Researcher: The target is dTTP/UTP pyrophosphatase. What is the site like?

Modeller: It combines a hydrophobic patch at the start of a helix with a nearby strand, and charged side chains border both. All structures and binding effects discussed here come from computation rather than measurement.

Researcher: The target sequence is: MDKIILASSSPRRRMLLRQIGIPFDIIVGSAEEKMEPSTLPWDLVIELSRQKAEDVARGLGKGYLVIGADTIVVHRNKILGKPKDMDDAYSMISVLQGDMHEVYTGITLIKTSDNIIKSGFEKTEVHMRELSPEIINAYIDTKEPMDKAGSYGIQGIGTLLIDKIHGDYNNVVGLPLKLLAALLGEIDIELFNYITFKSQECE

The starting design, a 72-residue helical minibinder, is: MTAAEMWQAIGFKYMRGESVEELIEELRKDPELRKAVLEYLEGMVAKYEKSGSDSSNVREFLYWAISLVKSL

The two are predicted to dock like this:
């Protein structure tokens, strides 16, 4: 039984894995290396997810399954990071409102027993509602935007900003569980075998 | 348009299912840009092959793109 390690400090990714009732531990590695500005979004999230997984796996012996992930927001072919300050958050939401943007998440799996590395990415379209300046400022005043790429979170208060999505909701949150299951299947690991009836408690 | 910008434009259109014909015509008209894009693609393919990871949608895109540019 391989022990699952989530190589991420993201509370949202932790919550998503916990939500499906699989046992895992969290180990977070070193700072990430930067990639070239011309890097396509899917190449970026795959490479960054791989760096996170490899950094953690390097410190582990055999018998582990390490999950690395990285998420970015893309609007009009530009990658949006976290806001630098509240004015930057306003500027980001002002360009996103009333328009479509894309969320890309990359996943890398490392099976430490045989050094198998498997990667993939997921893209989801997100349509943000038209928002008045007053609503944008009210949202920013919650401070919810400040630690999130694109200056919003689809969970919590930020759900009120979203018109619709086309794709995987969990991808927008930060961990496309569908993609994770598919990648694990490619290395002959079935997620349902990790779900313990006692851990999910239907009661 | 730089080779990186052309590469990005092709990639975004591919991932969105949009036609690349306008971009292909630009490549036909500009041999220096075409050479630079091919060199960039060869680097990306080499990096992908060295990584040891396998992603079918990345593989499909990369090999489609390099074959397309080589055919020009």

What happens with glutamine in place of the binder's Arg16?

Modeller: Arg16, in helix 1, hydrogen-bonds to target Asn77 and forms a salt bridge with Glu102. The substitution is predicted to be deleterious. The mutant cannot be placed reliably on the target, so blaming the lost charge pair is an inference.

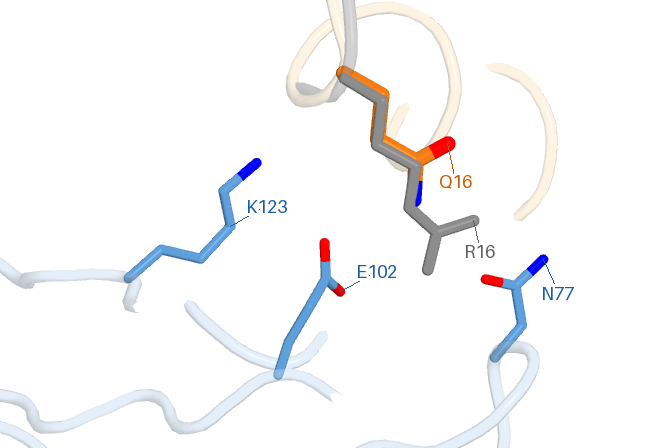
Glutamine (orange) in place of Arg16 (gray), with target Asn77, Glu102 and Lys123 in blue. The close-ups each come from a single predicted structure, whose polar contacts are dashed; some don't hold up in repeat predictions, and the text doesn't count them.

Researcher: And histidine in place of Phe12?

Modeller: Phe12, also in helix 1, rests against target Leu40, Pro41, Trp42, Val74 and Asn77. Histidine is predicted to be deleterious. No dependable binding mode emerges; a polar ring may suit this largely hydrophobic patch poorly.

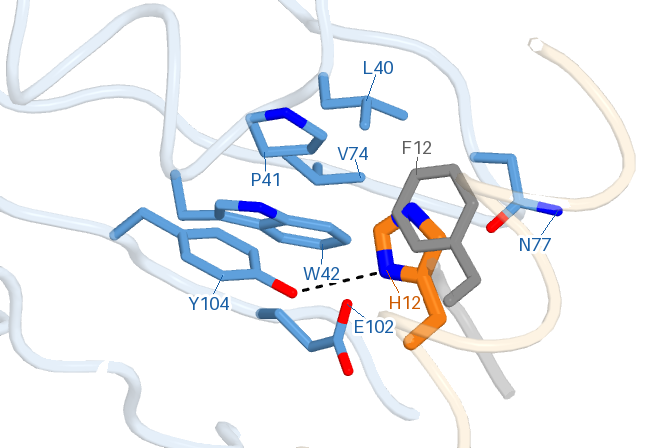
Histidine in place of Phe12, with target Leu40, Pro41, Trp42, Val74 and Asn77.

Researcher: What about isoleucine in place of Phe12?

Modeller: It removes the same ring from the same patch, and is predicted to be deleterious. The binder's placement is again uncertain, but hydrophobicity alone seems insufficient: the ring's reach and flat shape probably matter.

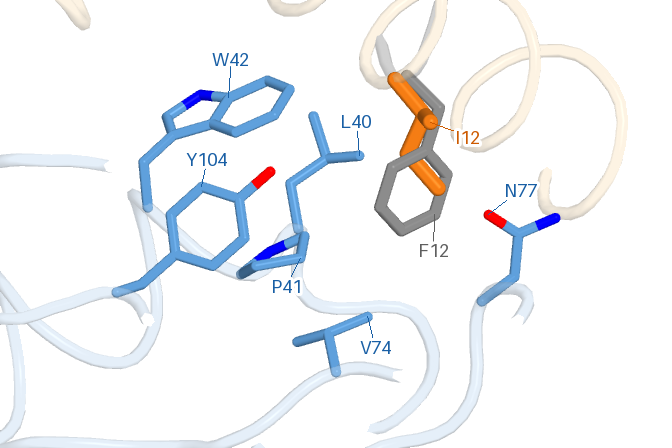
Isoleucine in place of Phe12, with target Leu40, Pro41, Trp42, Val74 and Asn77.

Researcher: How does glutamine in place of Asn57 fare?

Modeller: Asn57, in helix 4, lies against target Phe121. This mutant is predicted to be strongly beneficial and becomes the best design so far. Gln57 keeps that packing and adds a hydrogen bond to the Phe121 backbone, probably because an extra methylene lets its amide reach the strand. Binder Asp54 also gains a backbone bond to target Ile117, although some contacts go, including that of binder Val58 with Phe121.

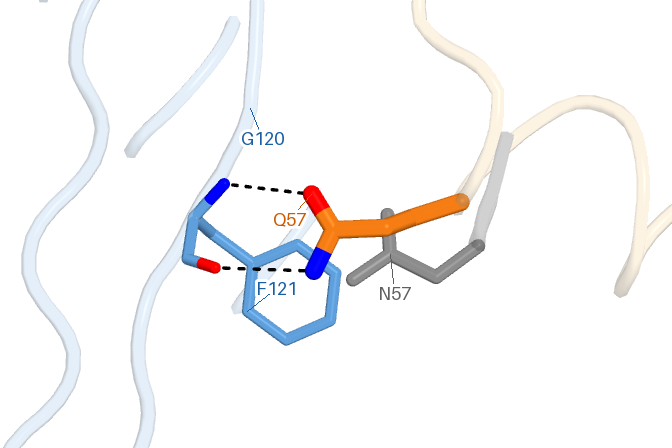
Glutamine in place of Asn57, with target Gly120 and Phe121.

Researcher: With Gln57 retained, what does alanine in place of Val58 do?

Modeller: Val58, in helix 4, only grazes target Asp43 and Ile46. The change is predicted to be deleterious. Alanine grazes them too, but binder Asp54 and Ser55 lose hydrogen bonds to the backbone of target Ile117 and Ser119, respectively. Valine may help position that binder loop.

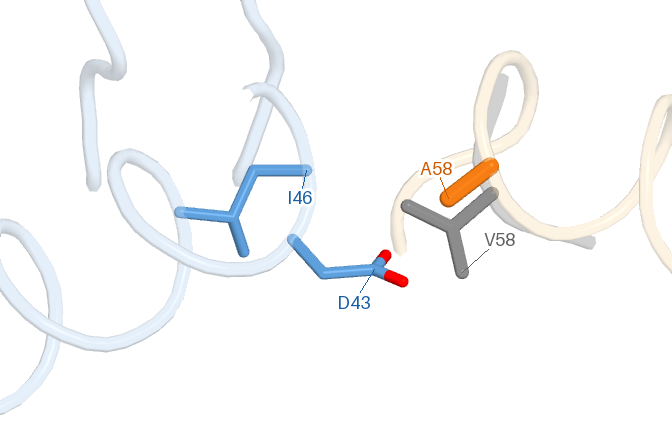
Alanine in place of Val58, with target Asp43 and Ile46.

Researcher: And glutamine in place of Ala4?

Modeller: Ala4, early in helix 1, scarcely reaches target Ser38. The effect is predicted to be neutral, so alanine stays. Glutamine hydrogen-bonds to both the backbone and side chain of Ser38, but such bonds may merely replace those with water.

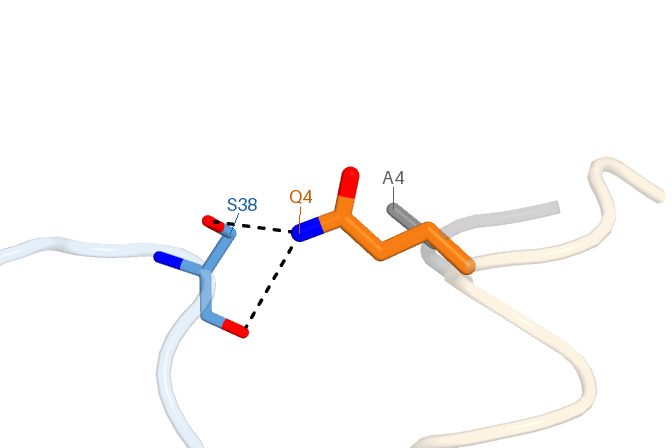
Glutamine in place of Ala4, with target Ser38.

Researcher: What about glutamate in place of Phe12?

Modeller: In the best design so far, Phe12 contacts target Leu40, Pro41 and Asn77. Glutamate is predicted to be strongly deleterious. It only brushes Leu40 and Asn77, likely sacrificing packing while bringing a charge to a nonpolar surface.

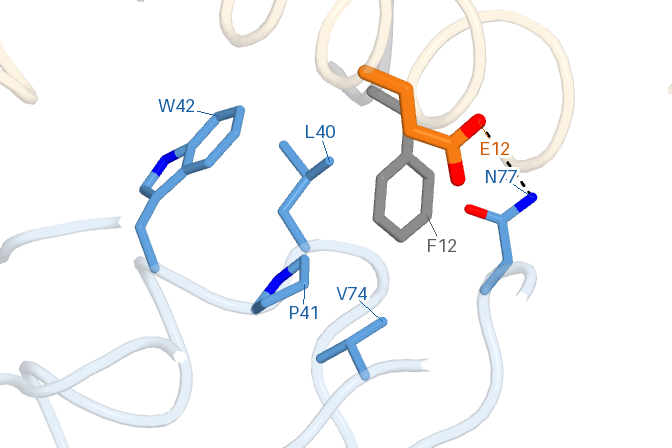
Glutamate in place of Phe12, with target Leu40, Pro41, Trp42, Val74 and Asn77.

Researcher: And asparagine in place of Arg16?

Modeller: Arginine links to target Asn77 and Glu102, and this replacement is predicted to be deleterious. Asparagine hydrogen-bonds to target Lys123 instead. Together with the glutamine mutant, this suggests that a neutral amide cannot stand in for a long, positive side chain here.

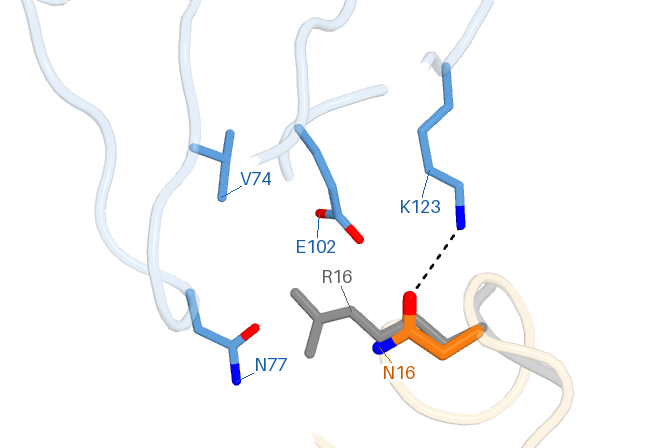
Asparagine in place of Arg16, with target Asn77, Glu102 and Lys123.

Researcher: What does glutamate in place of Gln8 do?

Modeller: Gln8, in helix 1, leans on target Leu40. The substitution is predicted to be neutral and is not kept. Glutamate makes the same contact, probably because its shape is similar, though binder Phe61 loses its packing against Leu40.

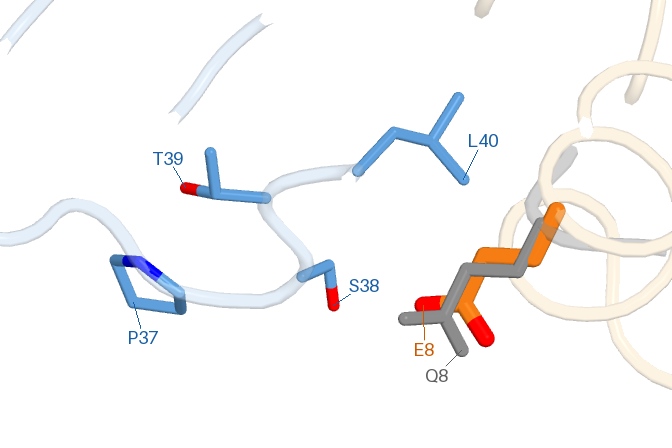
Glutamate in place of Gln8, with target Ser38, Thr39 and Leu40.

Researcher: How about glutamate in place of Asp54?

Modeller: This loop residue pairs its backbone with those of target Ile117 and Ser119, and both packs against and salt-bridges Lys118. Lengthening it is predicted to be deleterious. Glutamate preserves the backbone bonds and packing but loses the salt bridge, suggesting that the charge must be precisely placed.

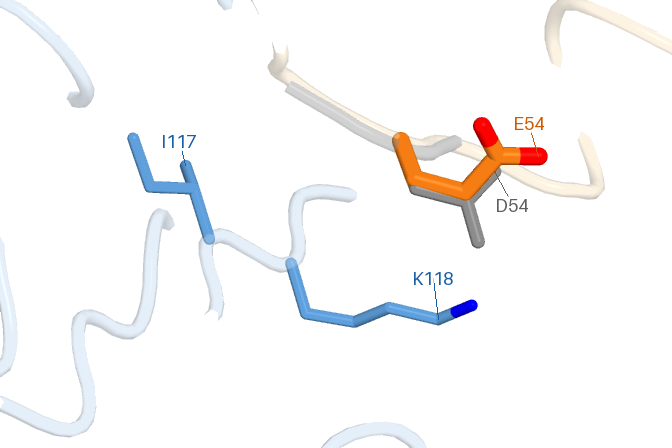
Glutamate in place of Asp54, with target Ile117 and Lys118.

Researcher: And valine in place of Gly52?

Modeller: Gly52, in the same loop, has only marginal contact with target Ile117. Valine is predicted to be strongly deleterious. It skims target Lys118 and Ser119 while the binder shifts, gaining contacts elsewhere but losing loop hydrogen bonds to Ile117 and Ser119. Glycine may permit a backbone shape that branched valine resists.

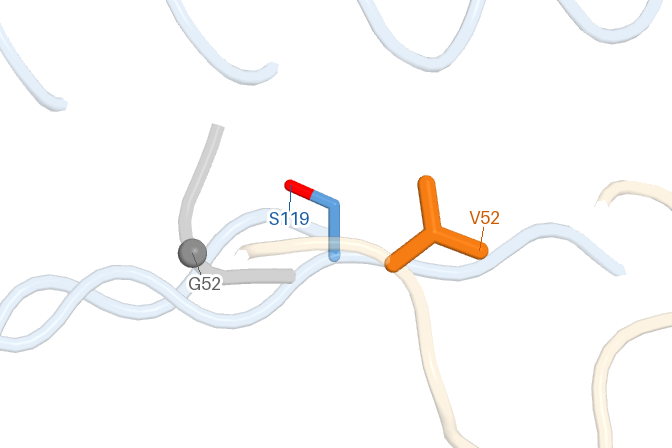
Valine in place of Gly52, with target Ser119 and the old binder superimposed on the new pose.

Researcher: What happens with lysine in place of Ser56?

Modeller: Ser56, in helix 4, hardly meets target Glu186. Lysine is predicted to be beneficial and joins Gln57 in the best design so far. It hardly meets Glu186 either, so direct contact does not explain the result, though longer-range attraction may contribute. Elsewhere, some packing is exchanged, and binder Lys47 and Tyr48 gain polar contacts with target Asp43.

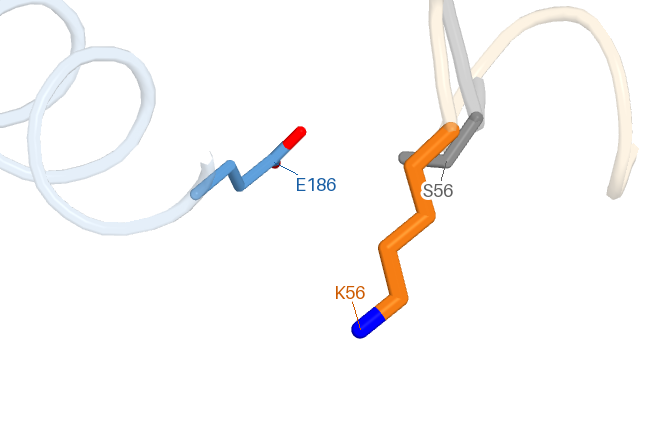
Lysine in place of Ser56, with target Glu186.

Researcher: And tyrosine in place of Trp7?

Modeller: Trp7, in helix 1, now sits against target Leu40 and Trp42. This substitution is predicted to be beneficial and is carried forward too. Tyrosine packs against target Thr39, Leu40 and Asp43 and hydrogen-bonds to Asp43, which loses its salt bridge with binder Lys47. A ring tipped with a hydroxyl seems to suit this boundary between nonpolar and acidic surface.

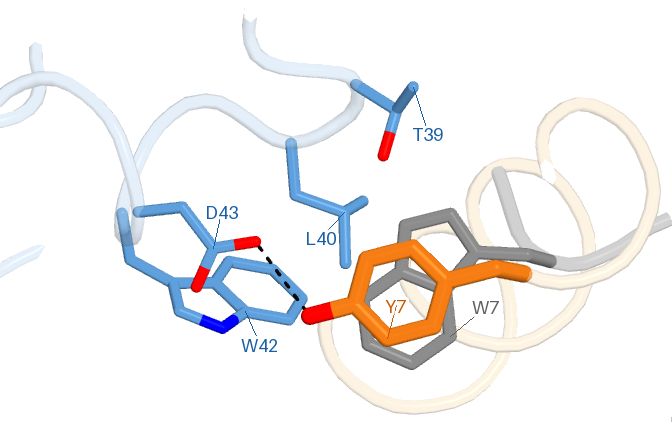
Tyrosine in place of Trp7, with target Thr39, Leu40, Trp42 and Asp43.

Researcher: What about arginine in place of Phe61?

Modeller: Phe61, in helix 4, covers target Leu40 and Trp42. Arginine is predicted to be strongly deleterious. It keeps the Trp42 contact and salt-bridges target Asp43, but leaves Leu40, and binder Tyr48 loses its bond to Asp43. The new charge pair apparently cannot repay those losses.

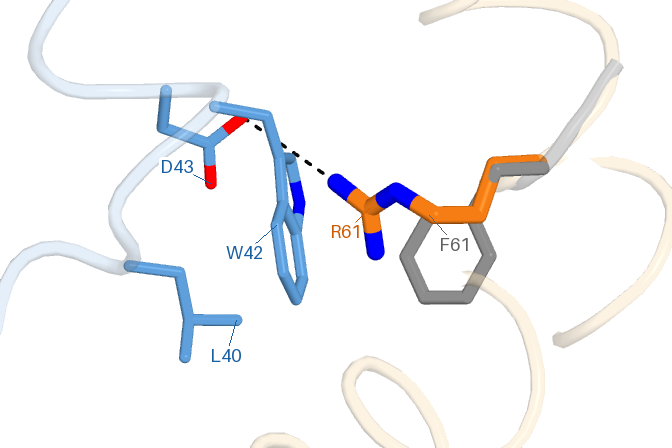
Arginine in place of Phe61, with target Leu40, Trp42 and Asp43.

Researcher: How does alanine in place of Asp54 fare?

Modeller: Asp54 still holds target Ile117 and Ser119 through its backbone and Lys118 through its charge. Shortening it is predicted to be deleterious. Alanine makes no lasting target contact, and binder Ser55 lets go of Ser119. The aspartate side chain probably helps anchor the loop.

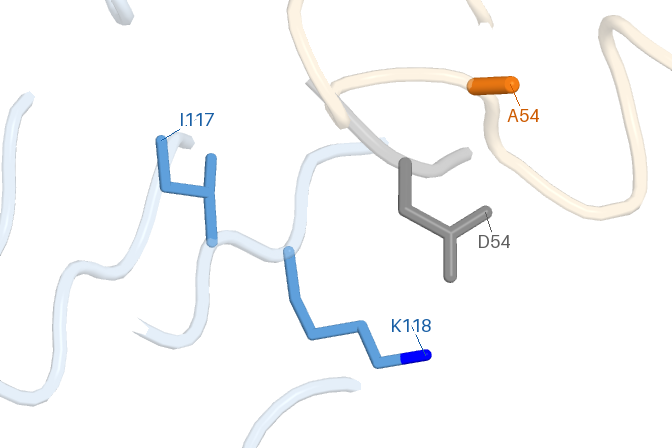
Alanine in place of Asp54, with target Ile117 and Lys118.

Researcher: And lysine in place of Met15?

Modeller: Met15, in helix 1, lies among target Trp42, Tyr104, Phe121 and Lys123. The exchange is predicted to be neutral, and methionine stays. Lysine keeps all those contacts except Tyr104, presumably because its long hydrocarbon stem mimics methionine.

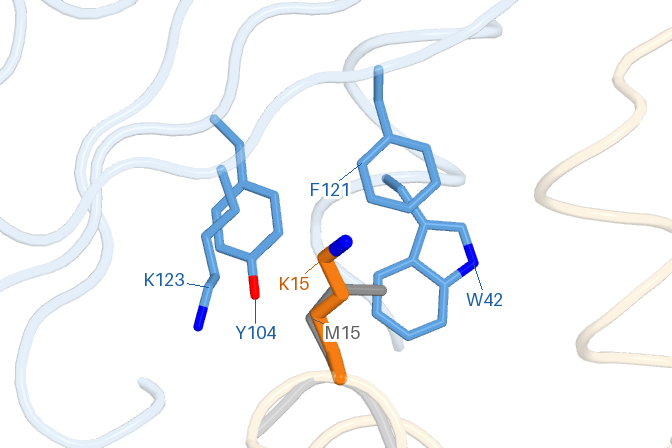
Lysine in place of Met15, with target Trp42, Tyr104, Phe121 and Lys123.

Researcher: What does valine in place of Gln57 do?

Modeller: Gln57 packs against target Phe121 and bonds to its backbone. Valine is predicted to be deleterious. Packing survives, but the hydrogen bond goes, as does that between binder Asp54 and target Ile117. Considering asparagine too, this position seems to need both reach and a polar tip.

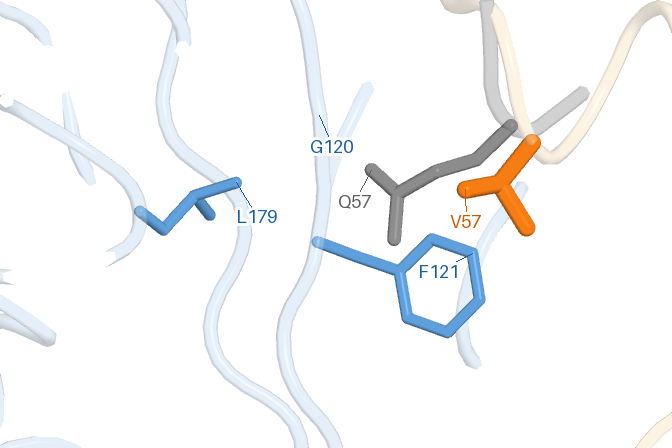
Valine in place of Gln57, with target Gly120, Phe121 and Leu179.

Researcher: And arginine in place of Tyr7?

Modeller: Tyr7 contacts target Thr39 and Leu40 and bonds to Asp43. This mutant is predicted to be strongly deleterious. Arginine merely brushes target Ser38 and Leu40, while binder Gln8 loses its hold on Thr39 and binder Phe12 on Leu40. An aromatic ring here likely helps seat helix 1.

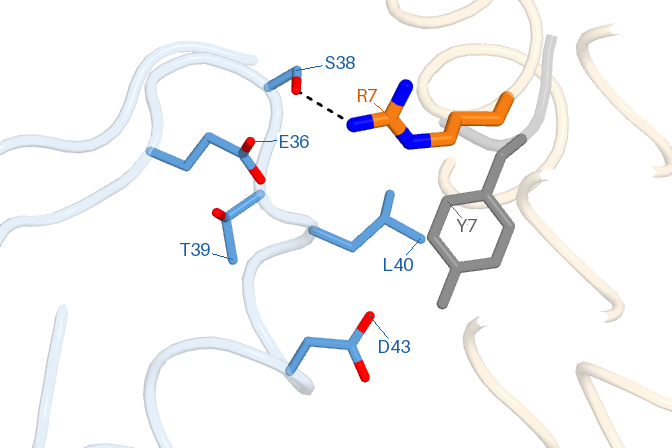
Arginine in place of Tyr7, with target Ser38, Thr39, Leu40 and Asp43.

Researcher: Which design is best overall?

Modeller: The one with glutamine in place of Asn57, lysine in place of Ser56 and tyrosine in place of Trp7. The combination is predicted to be strongly beneficial relative to the start, and its interface is modelled with confidence.

Its sequence is: MTAAEMYQAIGFKYMRGESVEELIEELRKDPELRKAVLEYLEGMVAKYEKSGSDSKQVREFLYWAISLVKSL

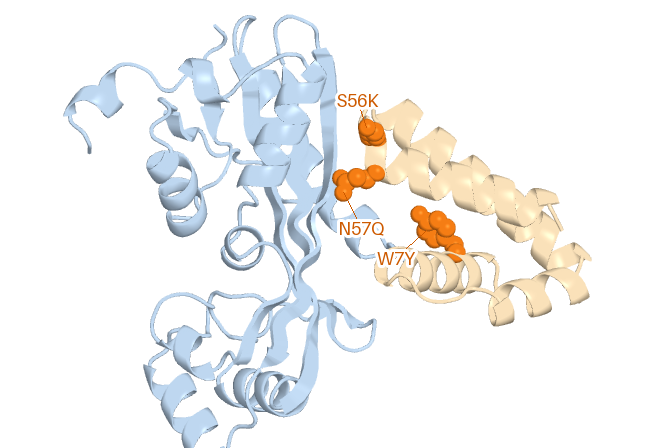
The whole final complex, with the target pale blue, the binder pale orange and side chains that differ from the start as orange spheres.

Researcher: So what does this target want from a binder?

Modeller: The predictions favor aromatic rings around target Leu40 and Trp42: phenylalanine at binder positions 12 and 61, and tyrosine at 7, which also bonds to target Asp43. Along the target strand, they favor binder Asp54, pairing with the backbone and Lys118, and Gln57, reaching the Phe121 backbone. Binder Arg16 is preferred opposite target Glu102. Position 15 accepts the long chain of methionine or lysine, and lysine helps at 56 for less certain reasons.

They argue against trading those rings for charged side chains, resizing Asp54 or shortening Gln57. Binder Gly52 and Val58 are worth keeping despite their scant target contact, and an added hydrogen bond or salt bridge does not by itself improve predicted binding.